# A nanobody variant series against a DUF493 domain-containing protein

The target is a DUF493 domain-containing protein from Bacteroidota.

Target sequence: MQKENKDPYSNLKTRLAETNDWPSQYLYKFIYLSNPSNIEKLKDIFKPTDAKFNIKNSKNNKYTSVSVRITAKNPDLVIRYYKKVNEQIENVILL

Starting nanobody, numbered sequentially along the chain: EVQLVESGGGVVQPGRSLRLSCAASGFTLIYAYMHWVRQAPGKGLEWIGNIMLLSITNYNPSLKSLVTISRDDSTNTLYLQMNSLRAEDTAIYYCARMYVSPDEFIYDYWGKGTLVTVSS

Every structure and every change in binding described here is a computed prediction rather than a measurement.

1. Leu54Trp changes a residue in the nanobody's CDR2 that lies against the target's Tyr9, Tyr82 and Leu94. Compared with the starting design, our first baseline, the variant's predicted grip on the target loosens. It has no reliably modelled pose, so we cannot say what the tryptophan touches, though an indole may simply be too bulky for the space between the tyrosines. Leu54 stays.

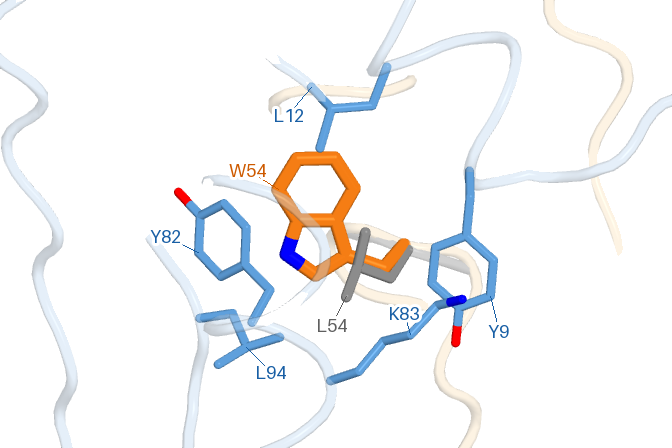
Leu54Trp laid onto the baseline pose, with the old side chain in gray, the new one in orange, and target residues including Tyr9, Tyr82 and Leu94 in blue. Only one of the repeated predictions is pictured each time, with dashes for its possible hydrogen bonds; the text counts only contacts that most of the models share.

2. Phe105Leu is in CDR3, where the phenyl ring rests on the target's Tyr63 and Ile93. When this mutation is introduced into the baseline, predicted binding is weakened. The complex is too uncertain to assign new contacts. Leucine is still hydrophobic, so the loss suggests that the ring's reach or flat face matters here, and the phenylalanine is kept.

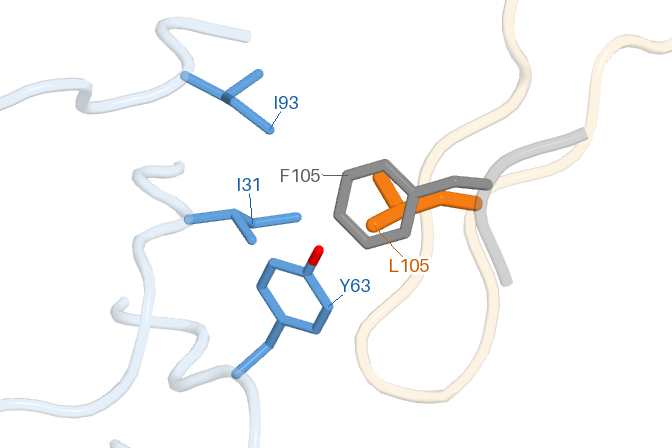
Phe105Leu beside the target's Ile31, Tyr63 and Ile93.

3. Leu54Arg puts a charged side chain in place of the CDR2 leucine that meets the target's Tyr9, Tyr82 and Leu94. With it in place, the binder is predicted to underperform the baseline. No dependable binding mode emerges. A plausible reason is that a long side chain ending in a guanidinium group is costly to bury among aromatic and aliphatic neighbours.

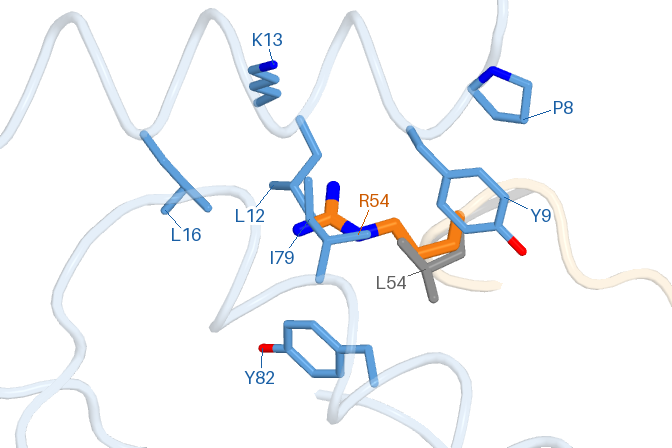
Leu54Arg superposed on the baseline pose, among target residues including Tyr9, Leu12 and Tyr82.

4. Tyr31Glu replaces a CDR1 ring that leans on Leu12, in a helix of the target. Its computed effect is to weaken binding, and the baseline is unchanged. The glutamate cannot be placed with confidence, but a carboxylate is presumably a poor substitute for an aromatic ring as a cover for leucine.

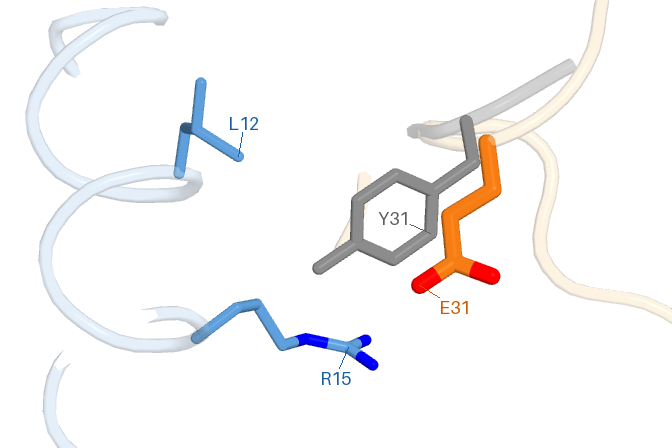
Tyr31Glu laid onto the baseline pose, with the target's Leu12 and Arg15.

5. Leu54Trp+Pro102Tyr alters two loops at once. In CDR2, Leu54 contacts the target's Tyr9, Tyr82 and Leu94, while in CDR3, Pro102 sits against the target's Ser58 and Ser65. Relative to the baseline, the pair reduces predicted binding, and neither mutation is kept. The pose is again unresolved. Since Leu54Trp is already unfavourable alone, this tells us little about tyrosine at position 102.

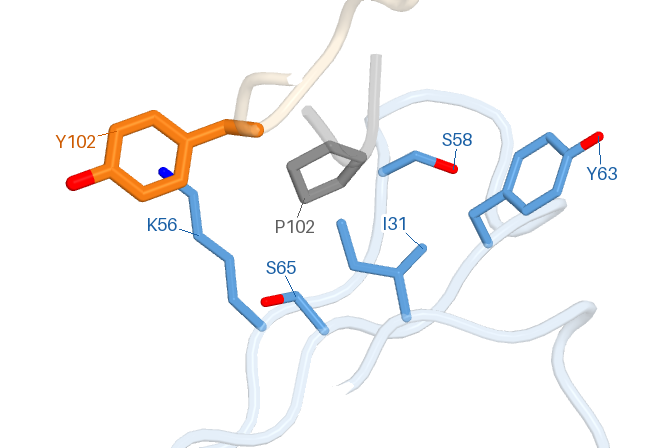
Pro102Tyr from the double variant, overlaid on the baseline pose near target residues including Ser58, Tyr63 and Ser65.

6. Asp103Ser shortens a CDR3 residue that lies along the target's Ser58 and Lys59 and hydrogen-bonds to the Lys59 backbone. Modelled engagement of the target wanes, and no trustworthy pose remains. Serine may be too short to preserve the hydrogen bond, and it also gives up a negative charge next to a lysine-bearing loop. Asp103 stays.

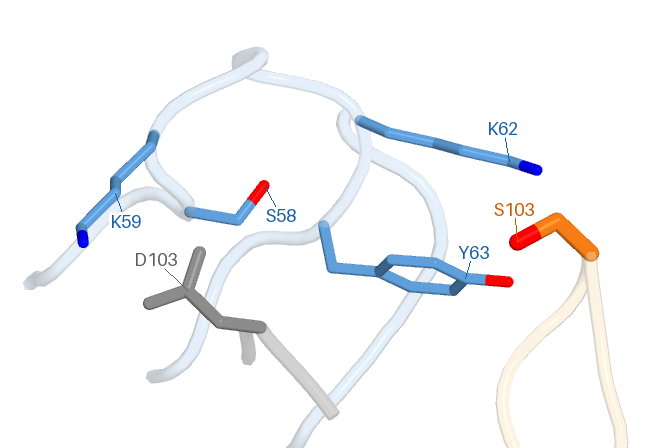
Asp103Ser superposed on the baseline pose, with the target's Ser58, Lys59, Lys62 and Tyr63.

7. Leu54Ile swaps the CDR2 leucine for its isomer, at the contact with the target's Tyr9, Tyr82 and Leu94. The predicted grip loosens, and the variant's placement on the target is uncertain. Size and charge cannot explain this one. Taken with the tryptophan and arginine variants, it suggests that the site prefers leucine's particular shape, with the branch one carbon farther from the backbone.

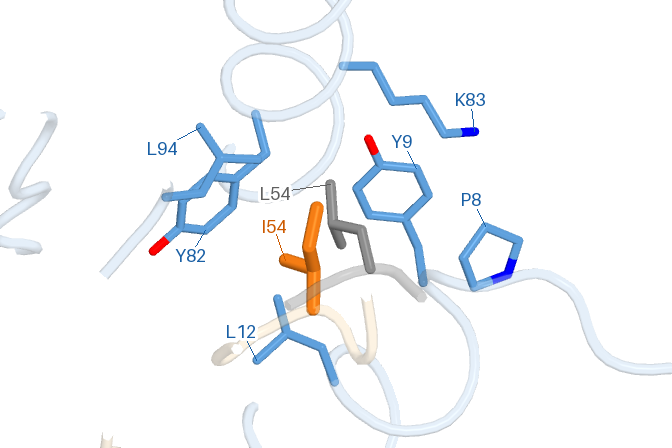
Leu54Ile among target residues including Tyr9, Tyr82, Lys83 and Leu94.

8. Met52Ile changes the CDR2 methionine that touches the target's Ile93. When it is introduced into the baseline, computed binding is weakened, so the methionine stays. There is no reliable structure to read contacts from. Methionine's length and flexibility may let it reach a surface that the shorter, β-branched isoleucine cannot.

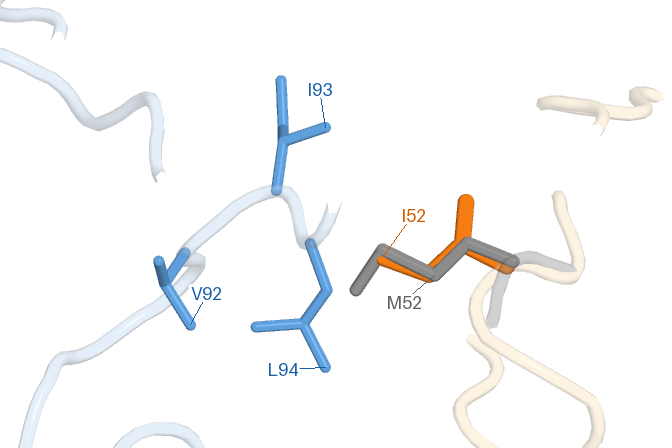
Met52Ile laid onto the baseline pose, beside the target's Val92, Ile93 and Leu94.

9. Tyr31Phe removes the hydroxyl from the CDR1 ring that rests on the target's Leu12. With this mutation in place, the binder is predicted to outbind the baseline, and the variant becomes the new baseline. Phe31 keeps Leu12 and also reaches Arg15 and Leu16 on the same target helix. Elsewhere, the nanobody's Thr28 picks up the target's Arg15, while its Ser55 leaves the target's Pro8. Without a hydroxyl to keep solvated, the ring can probably settle closer to the leucines, a preference for nonpolar character that also fits the Tyr31Glu result.

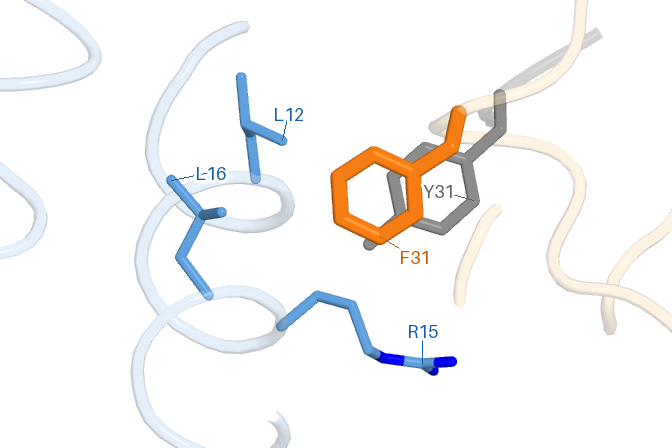
Tyr31Phe with the target's Leu12, Arg15 and Leu16.

10. Leu53Ile moves the branch point of a CDR2 side chain that sits among the target's Leu12, Tyr82 and Leu94. Its predicted effect is to strengthen binding greatly, and it is carried forward with Phe31. Ile53 has the same partners as the leucine, so its own contacts do not explain the size of the gain. Around it, the nanobody's Met52 now reaches the target's Leu94 and its Leu54 reaches the target's Lys83, although its Thr28 slips away from Arg15. The more constrained, β-branched side chain may help seat CDR2 as a whole.

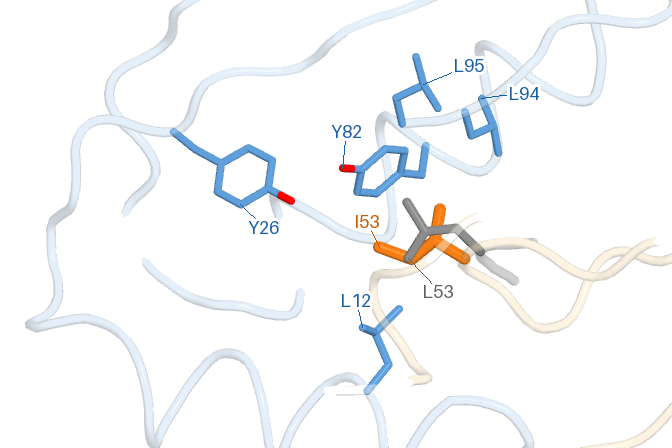
Leu53Ile among target residues including Leu12, Tyr82 and Leu94.

11. Pro102Val replaces the CDR3 proline that lies against the target's Ser58 and Ser65. Relative to the baseline, it does essentially nothing to predicted binding, and the baseline stays as it is. Val102 keeps both serines and adds the target's Lys56, Asn57, Tyr63 and Thr64. Touching more of this largely polar surface may be worth little, or the gain may be offset by losing proline's rigidity.

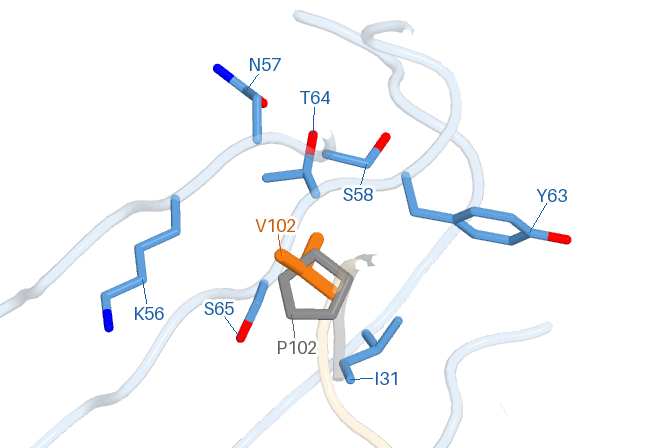
Pro102Val with target residues including Lys56, Asn57, Ser58, Tyr63, Thr64 and Ser65.

12. Leu54Trp is now made in the baseline carrying Phe31 and Ile53, where the leucine contacts the target's Tyr9, Tyr82, Lys83 and Leu94. The modelled grip loosens sharply, and the variant has no well-defined pose. The changes nearby do not appear to have made room for an indole, so leucine is retained.

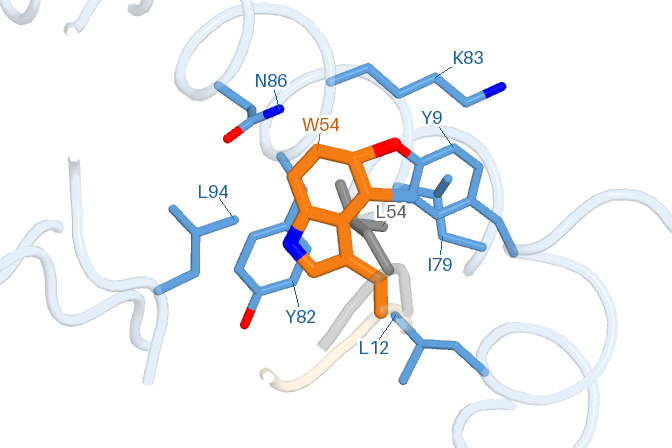
Leu54Trp among target residues including Tyr9, Tyr82, Lys83 and Leu94.

13. Tyr33Ile takes out a CDR1 ring that spans Ile93 and Leu95 at the target's C-terminal end. When it is introduced into the baseline, predicted binding is greatly weakened, and it is not kept. Ile33 still touches Leu95 but loses Ile93. The tyrosine's length and broad face are probably what let it cover both.

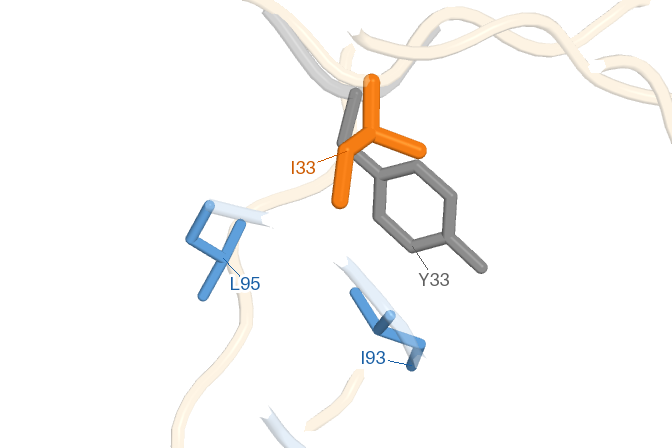
Tyr33Ile beside the target's Ile93 and Leu95.

14. Tyr33Val puts a smaller aliphatic residue in place of the same ring, over the target's Ile93 and Leu95. With it in place, the binder is predicted to fall far short of the baseline. Val33 only grazes the target's Ile93, Leu94 and Leu95, and a new contact between the nanobody's Phe105 and the target's Ile31 does not make up for it. Both substitutions at position 33 suggest that hydrophobicity without the ring's reach is not enough. Tyr33 stays.

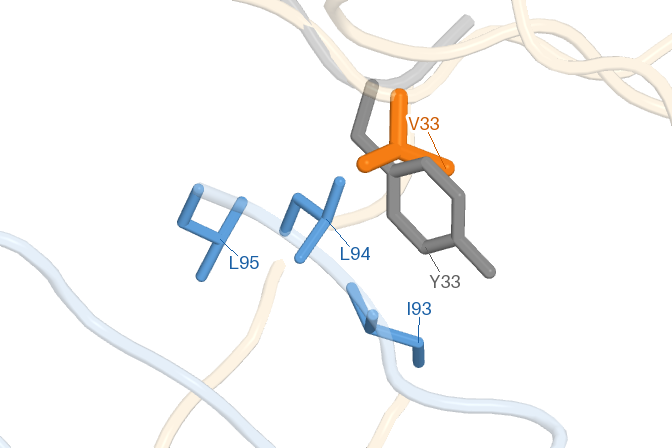
Tyr33Val beside the target's Ile93, Leu94 and Leu95.

15. Ile30Asn brings an amide to a CDR1 position that lies across the target's Asn11, Leu12 and Arg15. Its computed effect is to weaken binding severely, so the isoleucine remains. Asn30 touches Arg15 and hydrogen-bonds to it, but no longer meets Asn11 or Leu12. A hydrogen bond that competes with water is probably poor compensation for the lost nonpolar contact with the helix.

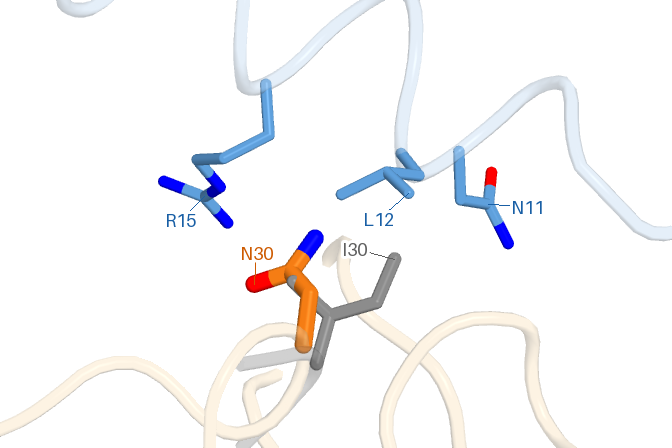
Ile30Asn with the target's Asn11, Leu12 and Arg15.

16. Met52Gln substitutes a polar side chain of similar length for the CDR2 methionine, which now rests on the target's Ile93 and Leu94. Relative to the baseline, it reduces predicted binding and is set aside. Gln52 hydrogen-bonds to the Leu94 backbone but gives up the methionine's packing. Together with Met52Ile, this suggests that the position needs both reach and nonpolar character.

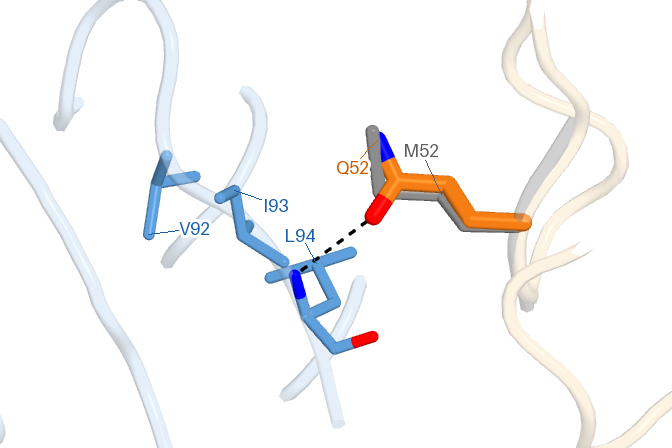
Met52Gln beside the target's Val92, Ile93 and Leu94.

17. Thr28Met lengthens a CDR1 residue that only brushes the target's Arg15. Predicted engagement of the target persists about unchanged, and the baseline keeps its threonine. Met28 does lie against Arg15, but a nonpolar contact with a flexible, charged side chain apparently adds little.

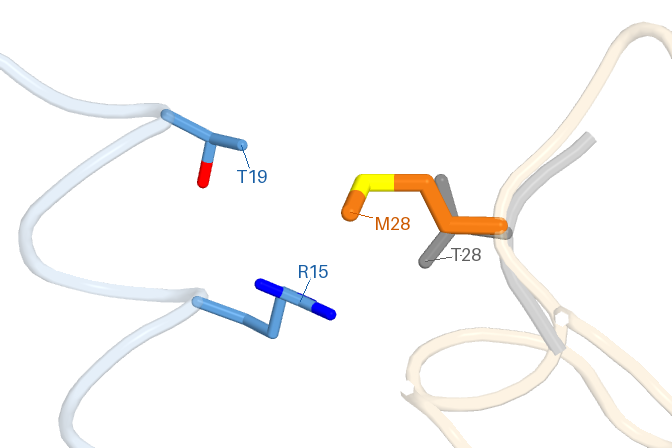
Thr28Met with the target's Arg15 and Thr19.

18. Thr28Asp+Pro102Val combines a mutation in CDR1, where Thr28 skims the target's Arg15, with one in CDR3, where Pro102 meets the target's Ser58 and Ser65. The predicted grip tightens, and both mutations are carried forward. Asp28 forms a salt bridge with Arg15, and Val102 contacts the target's Asn57, Ser58, Tyr63, Thr64 and Ser65. The nanobody's Leu54 meanwhile loses touch with the target's Leu94. Because Pro102Val alone makes little difference in this same baseline, the salt bridge is the likelier source of the gain. Thr28Asp is never tested alone, however, so the two may depend on each other.

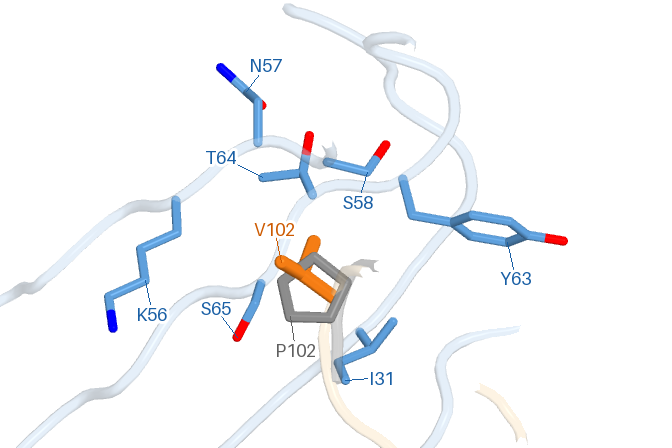
Pro102Val from the double variant, with target residues including Asn57, Ser58, Tyr63, Thr64 and Ser65.

The best design of the series is Thr28Asp+Tyr31Phe+Leu53Ile+Pro102Val. It is predicted to bind far better than the starting nanobody, and its interface is modelled with confidence.

Final sequence: EVQLVESGGGVVQPGRSLRLSCAASGFDLIFAYMHWVRQAPGKGLEWIGNIMILSITNYNPSLKSLVTISRDDSTNTLYLQMNSLRAEDTAIYYCARMYVSVDEFIYDYWGKGTLVTVSS

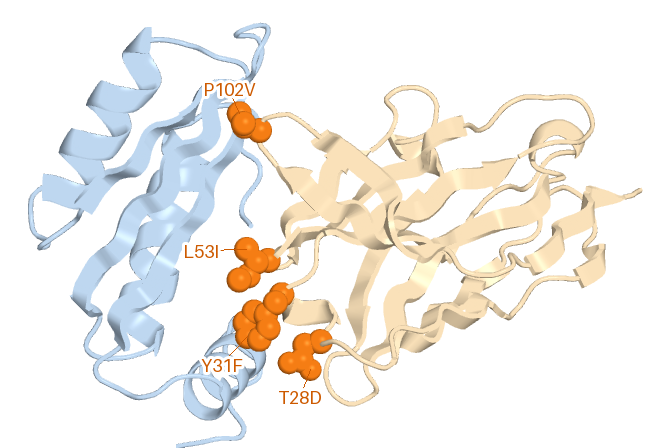
The whole final complex, with the target in pale blue, the nanobody in pale orange, and the side chains that differ from the start as orange spheres.

The predictions favor a binder that covers the target's hydrophobic surface, from Tyr9, Leu12 and Leu16 across Tyr82 to Ile93, Leu94 and Leu95, with closely fitted side chains. In CDR1, that means isoleucine at 30 and phenylalanine at 31 against the helix, and the large ring of Tyr33 over the C-terminal residues. In CDR2, it means a long, nonpolar methionine at 52, isoleucine at 53 and leucine at 54. Shape seems to count as much as hydrophobicity, since the same leucine-to-isoleucine swap is strongly favored at 53 and disfavored at 54.

Around that core, the predictions favor an aspartate at 28 facing the target's Arg15, at least alongside Val102. In CDR3, they favor keeping Asp103 at the backbone of the target's Lys59, and Phe105 on its Tyr63 and Ile93, while position 102 accepts either proline or valine. The changes to avoid are bulk, charge or β-branching at 54, smaller aliphatic residues in place of the rings at 33 and 105, and polar residues at 30, 31 or 52, even where they offer a new hydrogen bond.